Side-chain changes in a nanobody against acylphosphatase

The target was an acylphosphatase from the Terrabacteria group: MERLTAWVHGRVQGVGFRWWTRSRALELGLVGYASNQQDGRVLVVAEGPRDSLDALLAALRSGDTPGRVDLVVESHEAARGGMTGFDER

The binder began as this nanobody, numbered sequentially along its chain: QVQLQESGGGLVQPGGSLRLSCAASGFTFSRYVDSWVRQAPGEGREWVSSINWNGDYIYYADSVKGRFTIARDNVKNTLYLLMDSLKSDDTAVYYCARYELYPRFIASWGQGTQVTVSS

Structure prediction before any mutation:
Amino acid sequence: MERLTAWVHGRVQGVGFRWWTRSRALELGLVGYASNQQDGRVLVVAEGPRDSLDALLAALRSGDTPGRVDLVVESHEAARGGMTGFDER
Amino acid sequence: QVQLQESGGGLVQPGGSLRLSCAASGFTFSRYVDSWVRQAPGEGREWVSSINWNGDYIYYADSVKGRFTIARDNVKNTLYLLMDSLKSDDTAVYYCARYELYPRFIASWGQGTQVTVSS
């Protein structure tokens, strides 16, 4: 179980991006959240198996998202635990 | 793109067992994650279980752990969900999904199969 932190840059607020991200994460059994940031980015935090996190990251970079993703900056670490479900924040 | 078709659903008594199948046809790239996802009437979708492309990682929702088993037969290109100790809360339409990662992201869904657990 790992933790993905992804900073998503682009036209990603107010376009259904957090809802889309949550839907993909739930279909992969991932827990975490997608959060609008004051600077216009979306922060995505997800925990689960590495291959499922890789699938979510690939989805964020796929060109299939609502809006337009220009850049995703990601990092991985050991899962911290303590989250349930996947929230839009 | 792969096409997925579920089968094996039906009506079963509490405590009973079913095996769901998800036949995959068409082209799939080599890296993917397969999932079972279910949806009860009037509820959102609930993730059930996943298995990765080479089978070395398998994981389950807490609500089904110890009762359900995901498996894949790569020769038949078929994903299975073996469901034991079924409860009324397991009543739902069950969907299979394949998430391909490389060379590009593709998500494919089946049409679903109904499982009804009634006393």

All structures and binding effects described here were computed, and none was measured.

The first mutant, Y99→H, was predicted to bind worse than the starting design. In CDR3, the tyrosine had hydrogen-bonded to the target's E27 and rested against E27 and L28. The smaller, more polar histidine may have covered that patch less well, though its placement was uncertain.

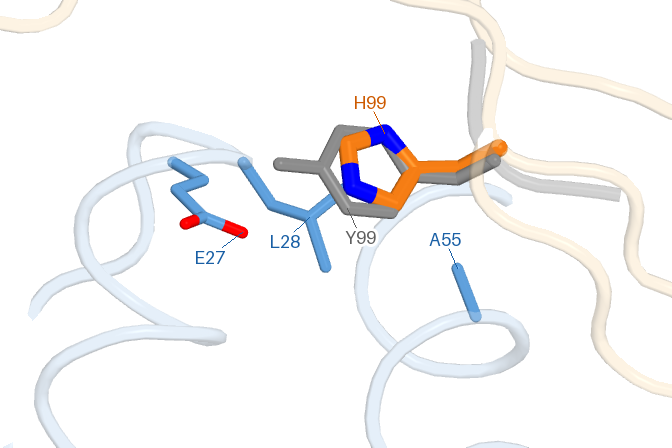
Y99→H with target residues E27, L28 and A55, showing the old side chain in gray, the new one in orange and the target's residues in blue. Dashes in these pictures mark polar contacts in a single prediction; the text counts only contacts that most of the models share.

Y57→M, in CDR2, ranked worse than the start. The tyrosine had lain against the target's P49, a common pairing of aromatic ring and proline. No dependable structure showed what methionine did instead.

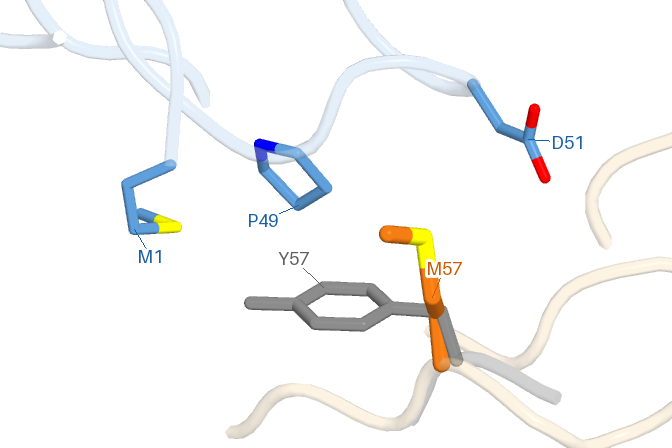
Y57→M with target residues M1, P49 and D51.

With V33→F, in CDR1, predicted binding was greatly reduced. Valine had nestled against the target's L28 and D51. The mutant could not be placed reliably, but a phenyl ring was plausibly too bulky there.

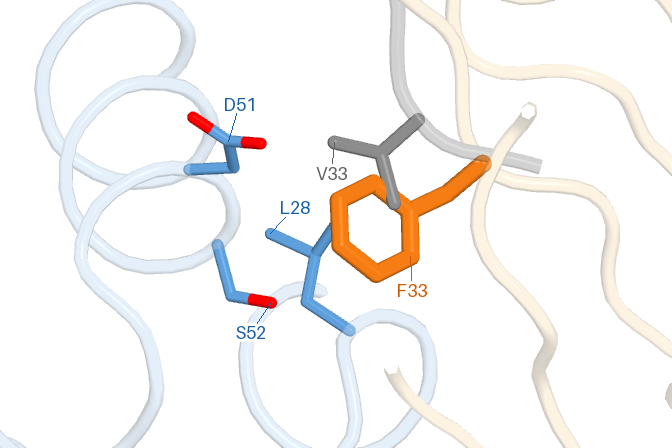
V33→F with the target's L28, D51 and S52.

N52→F + L101→I came out far behind in the prediction. The CDR2 asparagine had hydrogen-bonded to the target's D51, while the CDR3 leucine had touched its D54 and A55. Phenylalanine's side chain could not have kept that bond, but the new contacts were unresolved and this mutant did not separate the two effects.

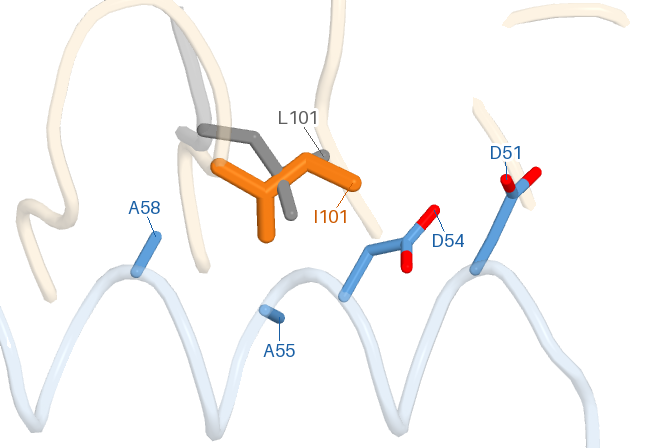
L101→I, overlaid on the starting pose, with target residues D51, D54 and A55.

The calculation disfavored V33→I + F105→M. The binder's V33 had met the target's L28 and D51, and F105, in CDR3, had covered A58, A59 and S62 on a target helix. Both replacements stayed hydrophobic, so shape may have mattered, although no trustworthy structure confirmed this.

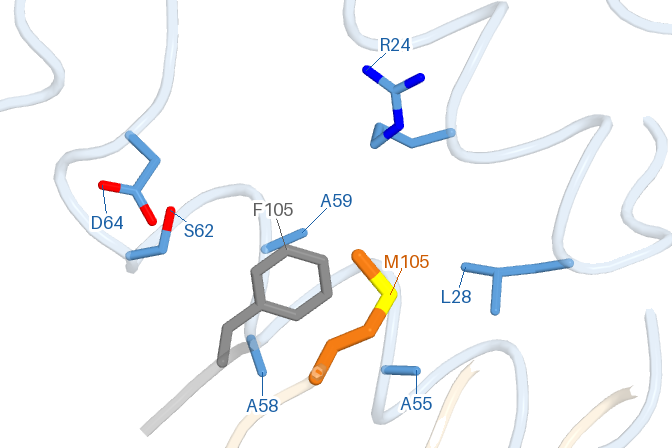
F105→M with target residues including A58, A59 and S62.

V33→E + G55→S ranked worse than the start. The CDR2 glycine had made no lasting contact, and the mutant's arrangement was unclear. Glutamate in valine's place would have put a negative charge beside the target's hydrophobic L28 and acidic D51, one possible cost.

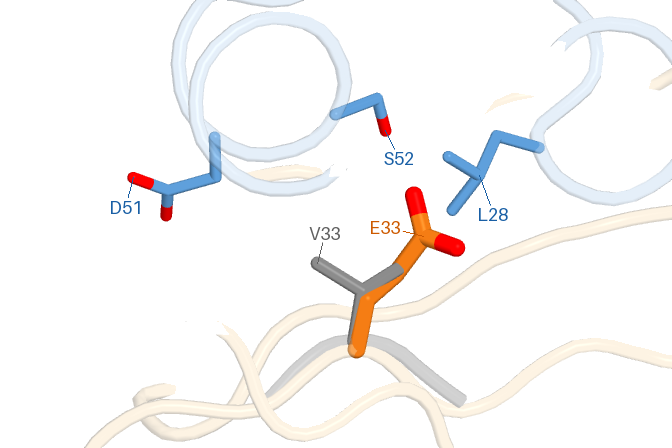
V33→E, overlaid on the starting pose, with target residues L28, D51 and S52.

R31→Y, in CDR1, was predicted to bind worse, leaving the start as the running best. Arginine had formed a salt bridge with the target's D51. Wherever the neutral tyrosine settled, it could not have supplied that charge pairing, which probably explained the loss.

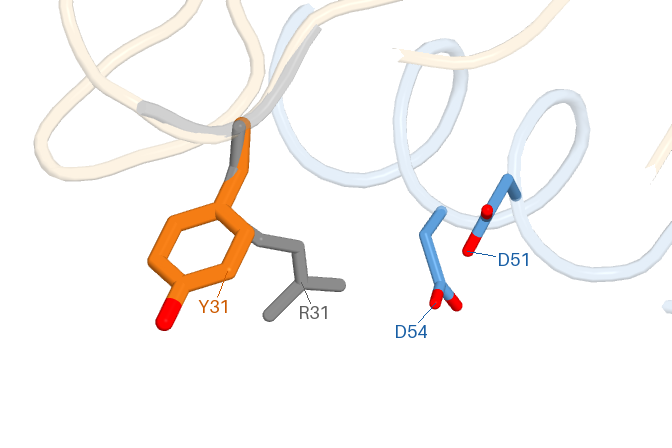
R31→Y, overlaid on the starting pose, with the target's D51 and D54.

Y99→F + A107→R, both in CDR3, improved predicted binding and became the running best. Phenylalanine gave up the hydrogen bond to the target's E27 but still lay against E27 and L28. Where alanine had made no steady contact, arginine formed a salt bridge with E27 and leaned on the target's R24, despite their like charges. That added reach may have helped, though neither mutation was tested alone. Both were carried forward.

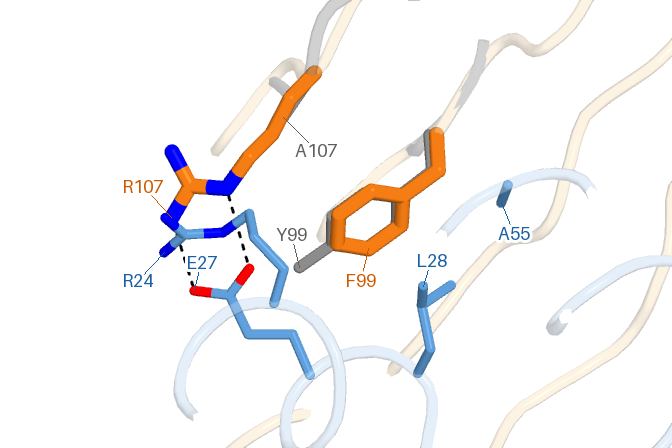
Y99→F + A107→R with target residues R24, E27 and L28.

Y59→H + F99→V ranked far worse than the new running best. The CDR2 tyrosine had hydrogen-bonded to the backbone of the target's L28 and touched its P49, while the phenylalanine had covered its E27 and L28. Shrinking both side chains may have left this region poorly filled, but the modelled complex was too uncertain to tell.

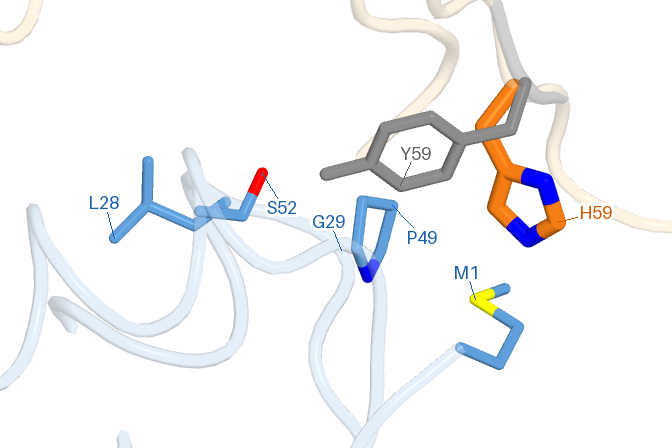
Y59→H, overlaid on the running best's pose, with target residues including L28 and P49.

Predicted binding fell sharply with N52→E + R107→L, and no reliable arrangement emerged. Glutamate replaced a hydrogen-bond donor to the target's D51 with a charge likely to repel it. Leucine removed the salt bridge to the target's E27 and changed the side chain facing its R24. Either mutation could have contributed.

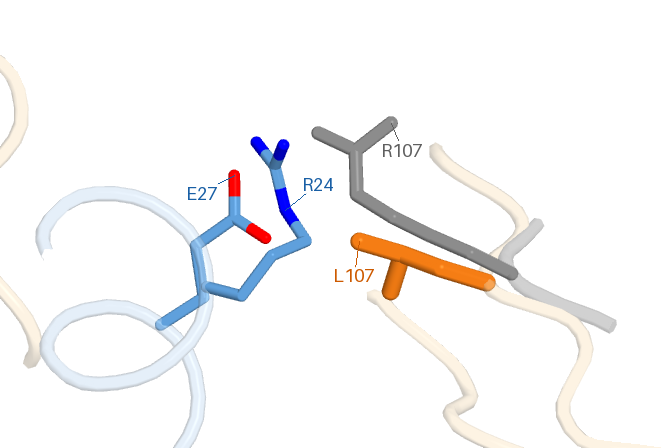
R107→L, overlaid on the running best's pose, with the target's R24 and E27.

R31→K + S50→F was strongly disfavored by the calculation. In the running best, the arginine had paired with the target's D51 and D54, and the CDR2 serine had only grazed its L28. The new contacts were undetermined. Lysine kept the charge but not arginine's broad bonding group, and phenylalanine may have lacked room.

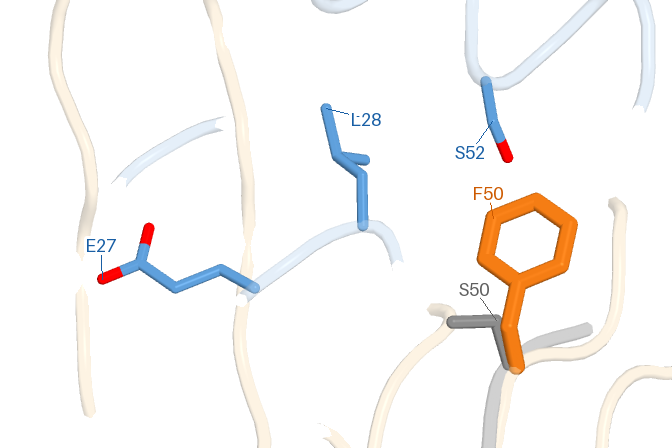
S50→F, overlaid on the running best's pose, with target residues E27, L28 and S52.

S50→K + F99→I was predicted to bind far worse. Both original residues had bordered the target's L28, with the phenylalanine also touching its E27. A long, charged lysine and the loss of a ring might each have spoiled the fit around that leucine, though no firm structure showed this.

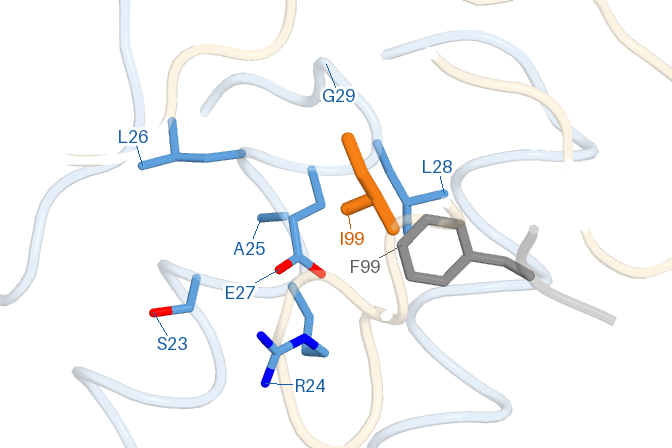
F99→I with the target's S23 through G29.

S35→N, in CDR1, ranked far worse than the running best. Serine had hydrogen-bonded to the backbone of the target's E27. Asparagine was also capable of hydrogen bonding, yet the mutant found no convincing placement, suggesting that this close approach required a short side chain.

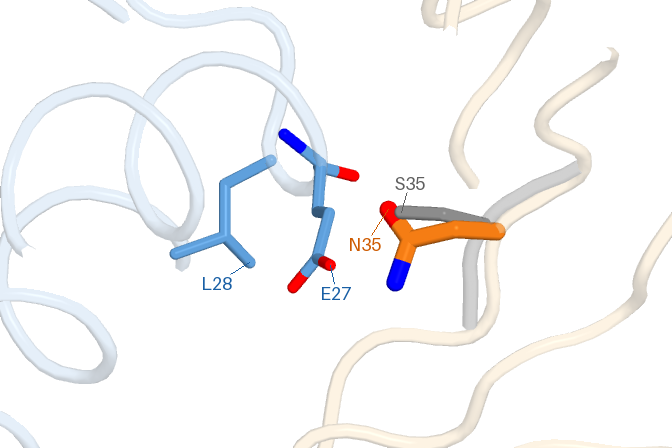
S35→N with the target's E27 and L28.

L101→P greatly reduced predicted binding. Leucine had rested on the target's helical D54 and A55. Proline's contacts could not be established, but its shorter reach and constrained backbone may have disturbed both the packing and the shape of CDR3.

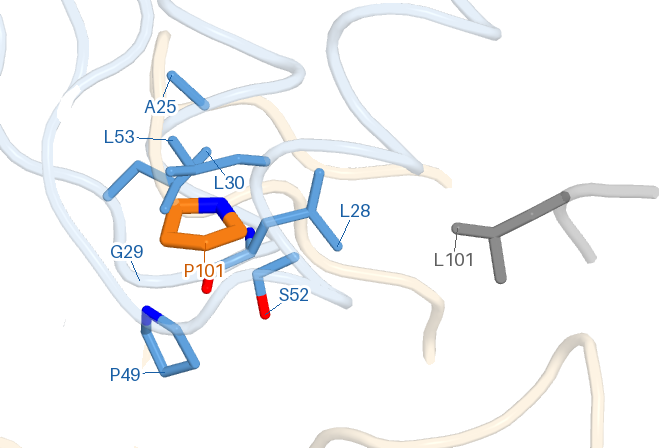
L101→P with target residues including L28, P49 and S52.

S35→M + F105→D came out far behind in the prediction, without a well-defined complex. Methionine lacked the hydroxyl that had bonded to the backbone of the target's E27. Aspartate offered a charge where a ring had covered the target's A58, A59 and S62. Both seemed poor chemical matches, although their shares of the loss were unknown.

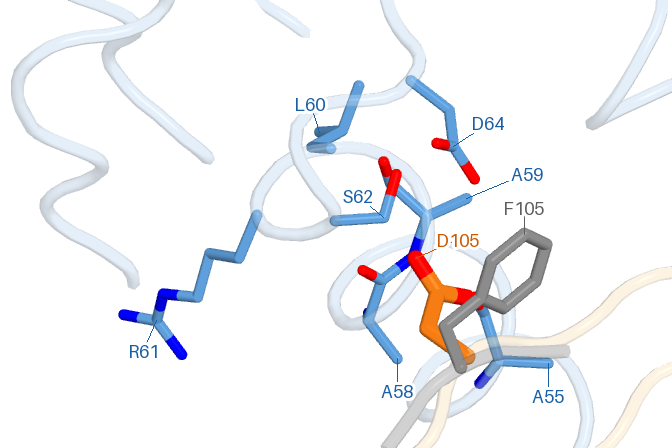
F105→D with target residues including A58, A59, S62 and D64.

F105→Y left predicted binding essentially unchanged, and the running best kept phenylalanine. Tyrosine covered the same target residues, A58, A59 and S62. The ring appeared to be the useful part, with the hydroxyl adding little.

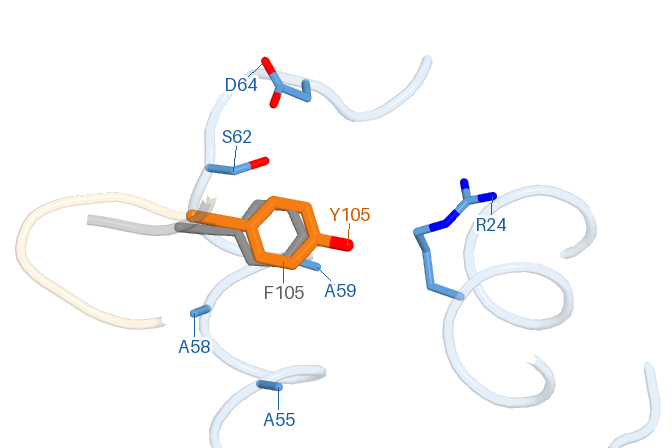
F105→Y with target residues including A58, A59 and S62.

The calculation favored Y57→Q + R107→Y, and both mutations entered the running best. Glutamine kept the contact with the target's P49 and also reached its D51, hydrogen-bonding to the backbone. The new tyrosine stayed against the target's R24, giving up the salt bridge to its E27 but also removing a like-charge pairing. Elsewhere, the binder's D56 came close to the similarly charged target D51. The new bond and the relief near R24 may have outweighed these costs, but neither mutation could be credited alone.

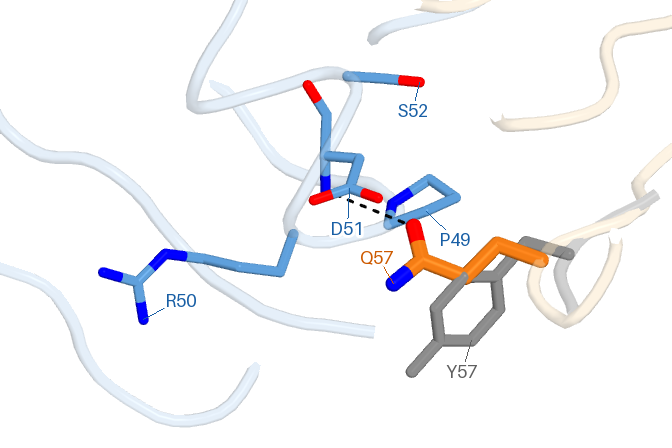
Y57→Q with target residues P49, R50, D51 and S52.

L101→I, by itself, was predicted to bind better than the running best and was kept. Isoleucine retained leucine's contacts with the target's D54 and A55 and added D51, while the binder's R31 now also pressed against D54. Branching nearer the backbone apparently suited this helix. The earlier loss with N52→F + L101→I therefore probably owed more to N52→F, although the surrounding sequence had since changed.

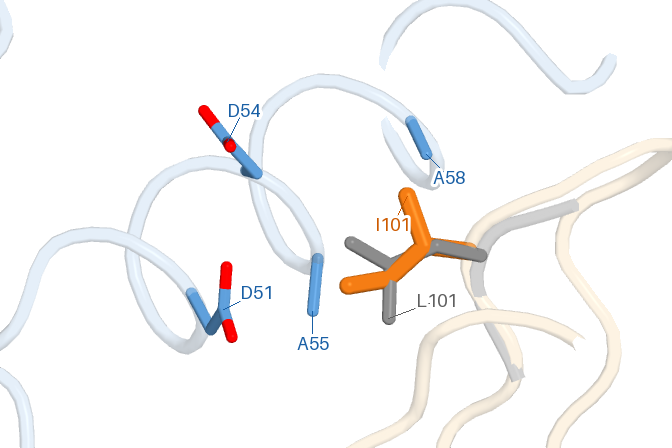
L101→I with target residues D51, D54, A55 and A58.

The best design overall carried Y57→Q + Y99→F + L101→I + A107→Y and was predicted to bind far better than the start, with a confidently modelled interface: QVQLQESGGGLVQPGGSLRLSCAASGFTFSRYVDSWVRQAPGEGREWVSSINWNGDQIYYADSVKGRFTIARDNVKNTLYLLMDSLKSDDTAVYYCARFEIYPRFIYSWGQGTQVTVSS

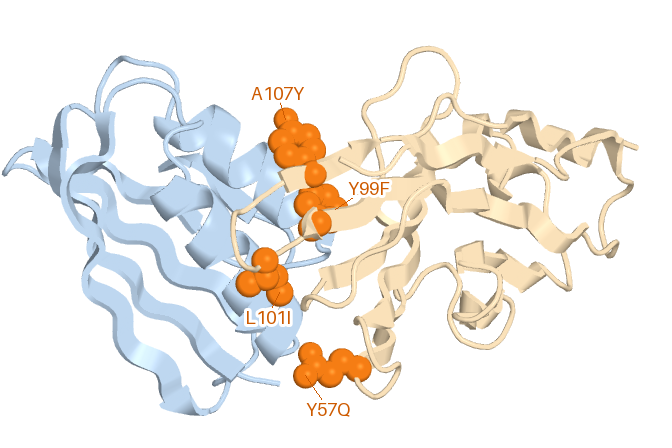
The whole final complex, with the target in pale blue, the binder in pale orange and the side chains that differ from the start as orange spheres.

Taken together, the predictions favored a binder that met the target's acidic D51 and D54 with positive charge and hydrogen-bond donors. The binder's R31 supplied salt bridges, N52 and W53 bonded to D51, and Q57 reached the target backbone at R50 and D51. Beside them, a branched hydrophobic residue suited binder position 101, preferably isoleucine.

Around the target's E27 and L28, the favored binder kept small residues at V33, S35 and S50, aromatic ones at W47, F99 and W109, and a salt bridge from R45. Other rings extended the interface, with binder Y59 on the target's M1 and P49, binder Y107 on its R24, and phenylalanine or tyrosine at binder position 105 on its A58, A59 and S62. The binder's R45 and these tryptophans were never varied, so their roles rested on modelled contacts alone.

The predictions argued against bulk at binder positions 33 and 35, loss of the charge at 31, methionine at 57, histidine at 99 and proline at 101. More tentatively, since the evidence came from paired mutations, they also disfavored large residues at 50 and acidic ones at 33, 52 and 105.